Researcher: Which surface of the target, a PIN domain-containing protein from Thermodesulfobacteriota, does this nanobody cover?

Target: MSDSRVFVDTNIFLYAALEDDFQQGKRAGAVNLLKGITDKLVYVNTQVLHEFYSIMLRHGASDEAIHDRLNAIIGETKVSVITVKTVKRCWDIRMKYRYNYWDCLILASALEHDCGILYTEDLQNGQIIEKTLKIVNPFVS

Starting nanobody: EVQLVESGGGLVQAGESLRLSCAASGSLSGYQEIGWYRQPPGKQREGVAAIIGFVFFDYAESVKGRFAISKANAKNTVYLQMNSLRPEDTAVYYCKVERKGRDYWGQGTQVTVSS

In silico complex, binder last:
């Protein structure tokens, strides 16, 4: 199941959920990506859920609208819990790669579940992490 | 491959609420779109509400703030909560799912809103 396991970072869900991004063109790309991976094992972690809630609140979304979207994410994905083991792996990744800390925590979760792809805007498109995890930015031209 | 059965339609007065249900014969996971359409008398079928790509909730302008789509995966059921109903909401309501590029439709349930 390794090639069918994908991890989706918070910003992908935010671009799909936020009305205000039409002019950037990223909403359509995010929606198309999310439609295209519905047949895969889609992973997120609890950081993704927390970030989604917090950022949606800052953009004026009601709690009810946020709950609807988070419940859909929770119902359609495998939600990874961040444990102390996950945190310590994040530290190792931080020391090795020197990425932003929160990106390292996403990477730790994706590697912990043997994901083959991480969809994110924030890291180098096409990079392979730990010989197993490919970074894919769905927005590159 | 997916069979859909709508229920919950009926005759109601303007201003009342109604909840439609759509029971699926199989899992509602892994769909590209799931939603509700309606066909008013003598008119073309039109979109009402949809969930697309997990988090994109799309509503027809005429129903925003009044209707809410939801899904209960454990029950393989999609709901349409319809509040503040108006006579122009009178239609046959259809449940639809899109999976692997194929559309699956229910048989429809009649909603009639009298003034």
């Amino acid at each position: 199941m390794s090639d069918s396991r994908v991890f989706v970072d918070t910003n992908i869900f935010l671009y799909a959920a936020l009305e205000d991004d039409f002019q950037q063109g990223k909403r359509a790309g995010a929606v198309n990506l999310l439609k295209g991976i519905t047949d895969k094992l889609v992973y997120v972690n609890t950081q993704v859920l927390h970030e989604f809630y917090s950022i949606m609140l800052r953009h004026g979304a009601s709690d009810e609208a946020i709950h609807d979207r988070l419940n859909a994410i929770i119902g359609e994905t495998k939600v990874s819990v961040i444990t102390v083991k996950t945190v310590k792996r994040c530290w190792d990744i931080r020391m090795k790669y020197r990425y932003n800390y929160w990106d390292c925590l996403i990477l730790a979760s994706a590697l912990e579940h043997d994901c083959g792809i991480l969809y994110t805007e924030d890291l180098q498109n096409g990079q392979i992490i730990e010989k197993t995890l490919k970074i894919v930015n769905p927005f590159v031209s | 491959e997916v069979q859909l059965v709508e229920s919950g339609g009926g005759l109601v007065q303007a201003g009342e609420s109604l909840r439609l249900s759509c029971a699926a014969s199989g899992s509602l996971s892994g769909y590209q779109e799931i939603g509700w359409y309606r066909q008013p008398p003598g008119k073309q079928r039109e979109g009402v509400a949809a969930i697309i790509g997990f988090v994109f909730f799309d509503y027809a302008e005429s129903v925003k703030g009044r209707f809410a789509i939801s899904k209960a995966n454990a029950k393989n059921t999609v709901y349409l909560q319809m509040n503040s109903l108006r006579p122009e909401d009178t239609a046959v309501y259809y449940c639809k799912v899109e999976r692997k590029g194929r559309d699956y439709w229910g048989q429809g349930t009649q909603v009639t809103v009298s003034s």

Modeller: A mostly helical one. Numbering sequentially along each chain, the binder's CDR2 lies over target F13, A16, A17, V31, L34 and I73, bordered by R27, K35, D68, R69 and E76. CDR1 reaches target K35 and T38, while the binder's framework K71 and N73 meet target E76. All structures and binding changes here are computed, not measured.

Researcher: Binder F57 rests against target D68 and R69. Does binding go down with F57D?

Modeller: Yes, predicted binding falls steeply, and no reliable pose emerges. Aspartate probably suffers both from losing the ring's packing and from facing the negative D68.

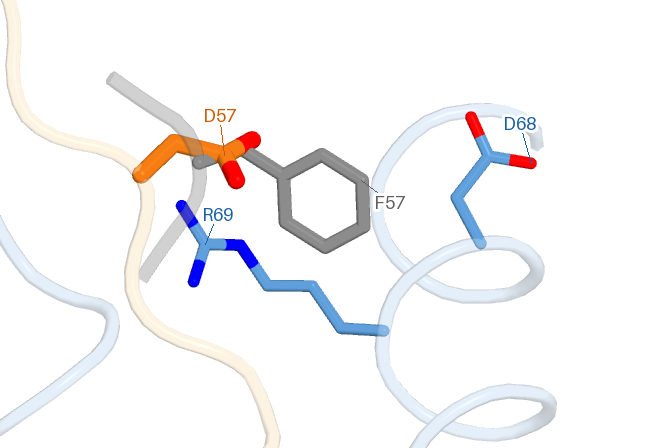
F57D beside target D68 and R69, with the old side chain gray, the new one orange and target residues blue. Only one of the repeated predictions is pictured each time, with dashes for its possible hydrogen bonds; the text goes by what most predictions agree on, which may be fewer bonds.

Researcher: Binder G30 hydrogen-bonds to target T38 through its backbone. Does G30E bind less or more avidly than the incumbent?

Modeller: Less avidly, by prediction, with an uncertain pose. The loop may need glycine's small size or backbone freedom.

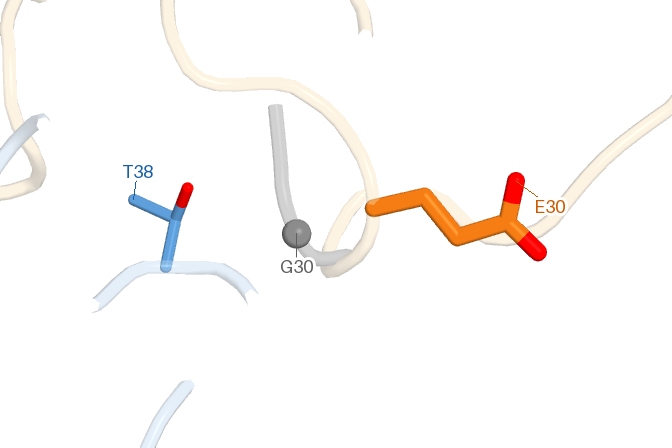
G30E laid onto the earlier design's pose, near target T38.

Researcher: Binder F54 contacts target L34, T38, E76 and T77. True or false: F54M would boost affinity.

Modeller: True, predicted affinity rises greatly, making this the incumbent. Methionine keeps target L34 and E76 and reaches F13 and A72, suggesting that a flexible chain fits this hydrophobic recess better than a rigid ring. Binder Y31, Q32 and I52 gain contacts, although binder K71 loses its salt bridge to target E76.

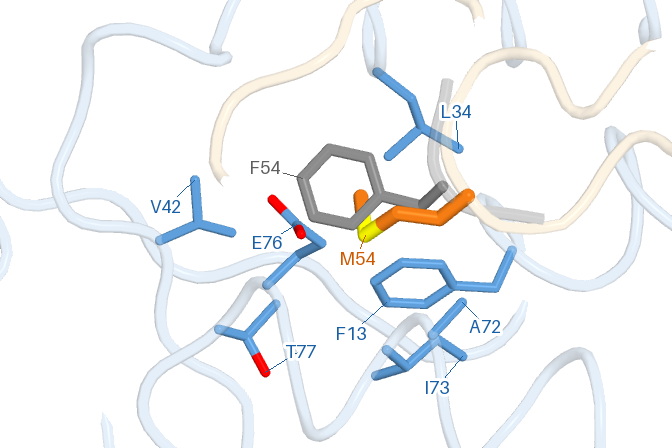
F54M among target F13, L34, A72 and E76.

Researcher: Binder S29 grazes target G75 and E76, Y31 lies against E76, and F57 against D68 and R69. Would dropping S29K+Y31W+F57Y mean missing a better binder?

Modeller: Yes, it is predicted to bind better and becomes the incumbent. K29 hydrogen-bonds to target G75's backbone, W31 adds a hydrogen bond to its E76 packing, and Y57 rests on R69. The new donors plausibly suit this acceptor-rich edge, but no edit can be credited alone.

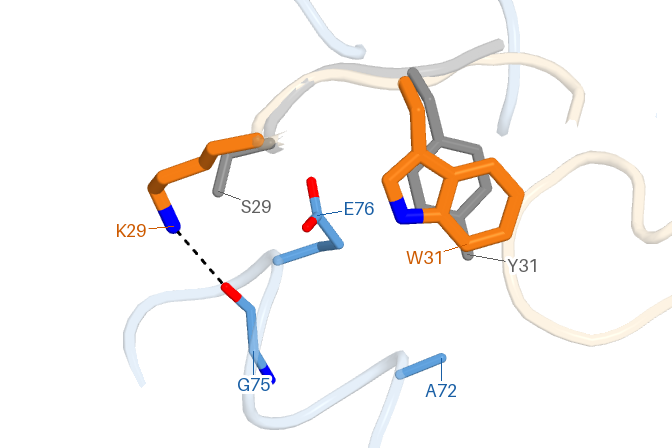
Y31W and S29K near target A72, G75 and E76.

Researcher: Binder K29 bonds to target G75, G30's backbone now to E76, and V55 nestles among F13, A16, A17, R69 and I73. Is K29R+G30L+V55I worth synthesizing for tighter binding?

Modeller: No, predicted binding is much worse. R29 and L30 lose those hydrogen bonds, I55 loses target A17 and a backbone bond to R69, and W31 leaves E76. Extra bulk may unseat both loops.

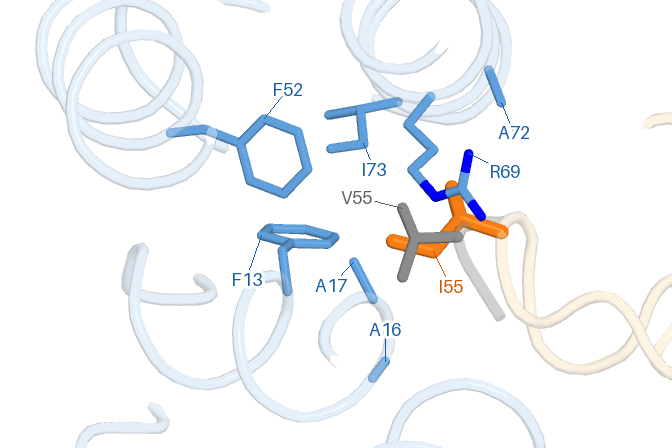
V55I among target F13, A16, A17, R69 and I73.

Researcher: Binder G53 skims target L34 and K35, F56 covers R27 and V31, and Y57 meets R69. Does G53H+F56P+Y57F lower binding?

Modeller: Yes, sharply in the prediction. H53 contacts target T38 and E76, P56 trades R27 and V31 for A16, and F57 touches D68 and R69. Binder K29 and G30 lose their hydrogen bonds, so a reshaped CDR2 may be displacing CDR1.

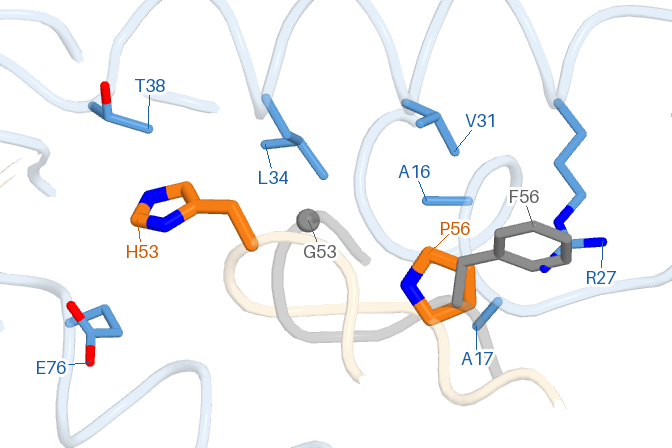
F56P and G53H with target A16, R27, V31, T38 and E76.

Researcher: Binder L28 brushes target E76, G30 bonds to it, and E98 in CDR3 pairs with target K35. Is L28H+G30I+E98D less or more avid than the incumbent?

Modeller: Far less avid, as modelled. H28 and D98 make no lasting contact; aspartate may be too short to reach K35. I30 leans on target T38 and E76 without the backbone bond, and W31 loses E76.

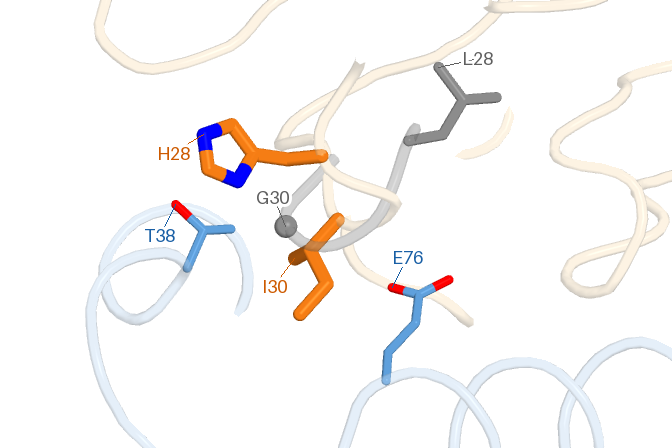
G30I and L28H near target T38 and E76.

Researcher: Binder L28 is just within reach of target E76, F56 lies on R27 and V31, and Y57 on R69. True or false: L28T+F56H+Y57F raises affinity.

Modeller: False, predicted affinity drops. H56 keeps both partners and bonds to target A16's backbone, F57 adds D68, and T28 still brushes E76. However, binder K29 and W31 lose their hydrogen bonds, which may outweigh the gains.

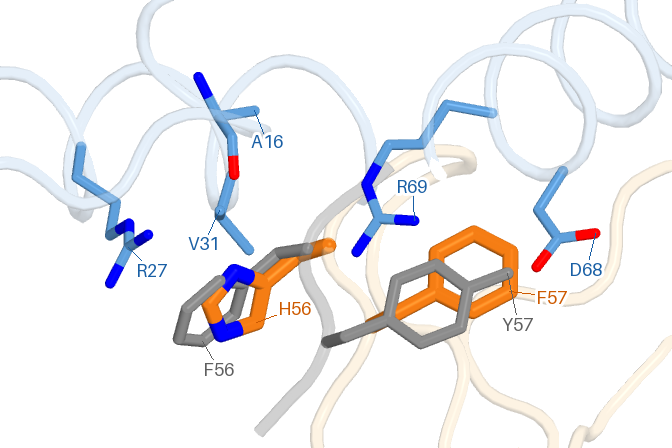
F56H and Y57F with target A16, R27, V31, D68 and R69.

Researcher: Binder K29 holds target G75, while L28 only skims E76, and G53 skims L34 and K35. Would I miss a better binder by skipping L28G+K29N+G53N?

Modeller: No, predicted binding declines greatly, leaving no trustworthy pose to interpret. A loosened CDR1 or crowding at binder position 53 could each be responsible.

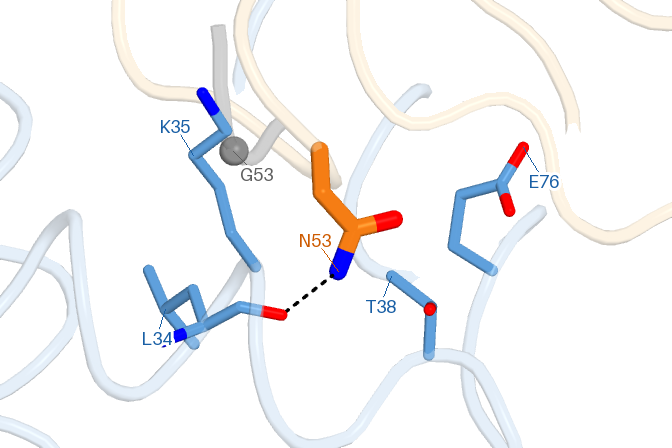
G53N near target L34, K35, T38 and E76.

Researcher: Binder I34 has no stable target contact, I52 lies against target V31 and K35, and F56 against R27 and V31. Is I34L+I52Q+F56Y worth making?

Modeller: Likely so: predicted binding improves, and it becomes the incumbent. The binder's L34 stays off the interface, Q52 only grazes its partners, and Y56 keeps the ring's packing. These contacts don't explain the gain, though more polar side chains may suit this charged rim.

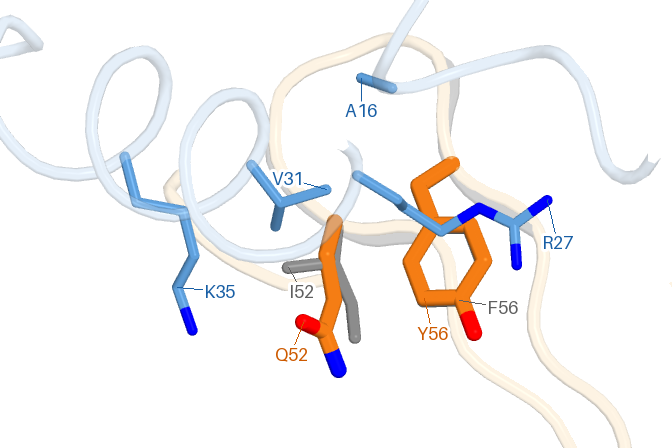
F56Y and I52Q with target A16, R27, V31 and K35.

Researcher: Binder L28 hardly contacts target E76. Does binding fall with L28K?

Modeller: Yes, the predicted fall is large. K28 forms no salt bridge with E76, while K29 loses target G75 and W31 loses E76. Leucine may support the loop's shape, so a residue can matter with little direct contact.

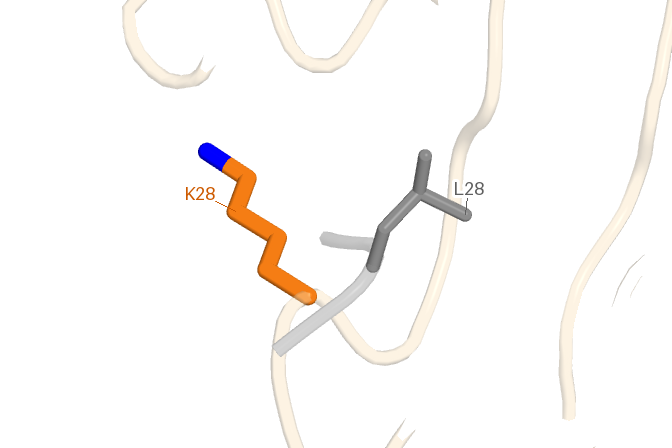
L28K, with no target residue close enough to draw.

Researcher: Binder K29 and G30 bond to target G75 and E76, and Y56 covers R27 and V31. Does K29E+G30F+Y56K bind less or more avidly?

Modeller: Much less avidly, in the model. Both bonds go, and F30 lies against target T38 and D39. E29 sits near the negative target E76 and K56 near the positive R27, so repulsion may compound the loss of glycine.

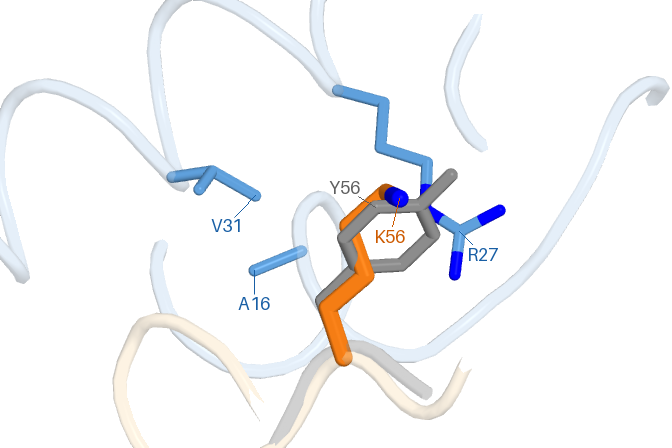
Y56K beside target A16, R27 and V31.

Researcher: Binder K29 bonds to target G75, W31 bonds to E76, and Q52 lightly touches V31 and K35. True or false: K29T+W31F+Q52I strengthens binding.

Modeller: False, predicted affinity plunges. I52 regains its packing, but T29 loses the G75 bond, and F31 touches E76 without tryptophan's NH to donate. Binder M54 also loses target L34 and A72. The missing hydrogen bonds plausibly help seat the whole interface.

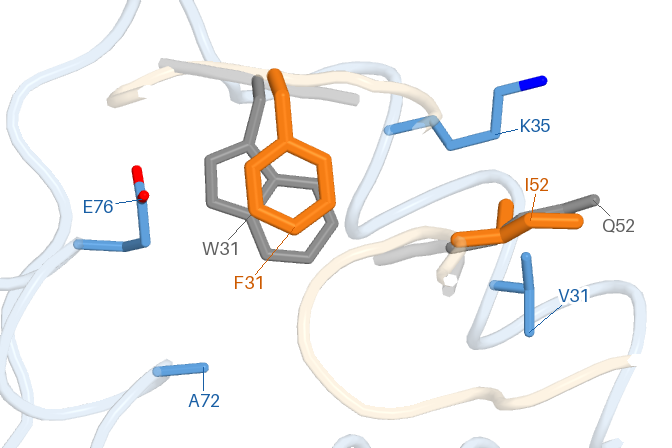
W31F and Q52I with target V31, K35, A72 and E76.

Researcher: Binder G53 sits at the edge of contact with target L34 and K35. Would leaving out G53A cost me a better binder?

Modeller: No, it is expected to bind about the same, so the incumbent stays. The methyl meets target V31 and L34, and binder Q52 gains a hydrogen bond to K35. There seems to be room for alanine, but added contacts bring no clear benefit.

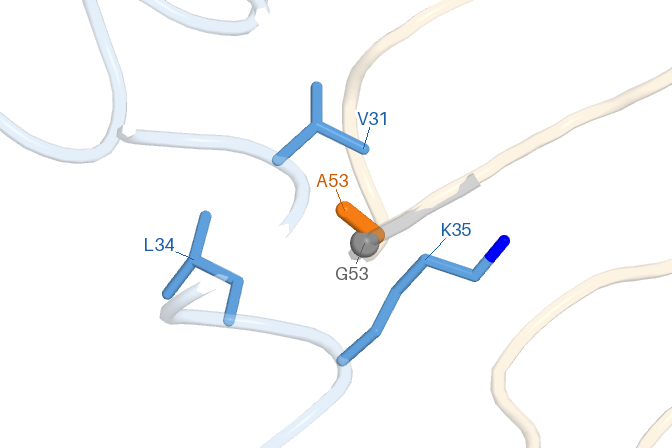
G53A beside target V31, L34 and K35.

Researcher: Binder Q52 grazes target V31 and K35, G53 grazes L34 and K35, and Y57 rests on R69. Is Q52I+G53F+Y57F worth synthesizing?

Modeller: No, predicted binding is far worse, with no dependable pose. I52 and F57 both occur in earlier incumbents, so I suspect that F53 is too bulky, though it isn't tried alone.

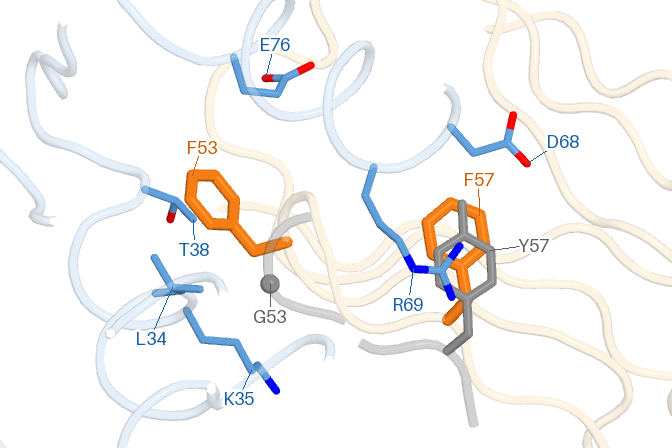
G53F and Y57F with target L34, K35, T38, D68, R69 and E76.

Researcher: Which design comes out best overall?

Modeller: The mutant carrying S29K+Y31W+I34L+I52Q+F54M+F56Y+F57Y. It is predicted to bind far better than the start, with a confidently modelled interface.

Final nanobody: EVQLVESGGGLVQAGESLRLSCAASGSLKGWQELGWYRQPPGKQREGVAAIQGMVYYDYAESVKGRFAISKANAKNTVYLQMNSLRPEDTAVYYCKVERKGRDYWGQGTQVTVSS

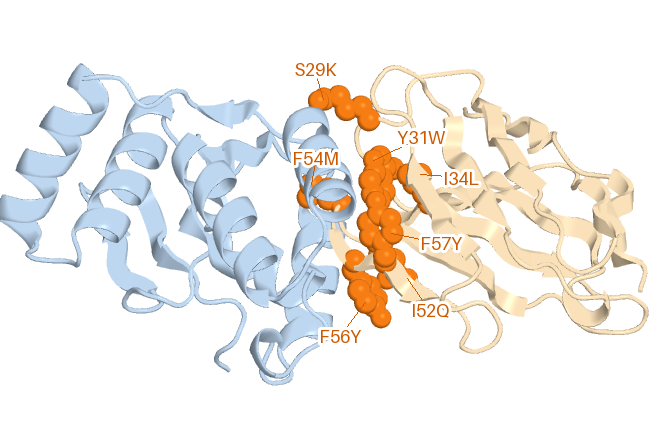
The final complex, with the target pale blue, the binder pale orange and side chains differing from the start as orange spheres.

Researcher: What does this target want from a binder?

Modeller: The predictions favor a flexible hydrophobic M54 and a compact V55 in the patch around target F13 and I73, flanked by aromatics: Y56 over target R27 and V31, and Y57 over R69. At the polar edge, they favor donors for target G75 and E76, supplied by K29, W31 and G30's backbone. Binder Q32 hydrogen-bonds to target K35 and T38, and E98 supplies an acid long enough to reach K35.

They also favor keeping binder L28 and G30, with glycine or alanine at 53. Avoid aspartate at 57 and, on the weaker evidence of combined edits, bulk at 53, an acid at 29 or a positive charge at 56. Regaining the salt bridge between binder K71 and target E76 is no sign of progress: it returns in several mutants predicted to bind worse.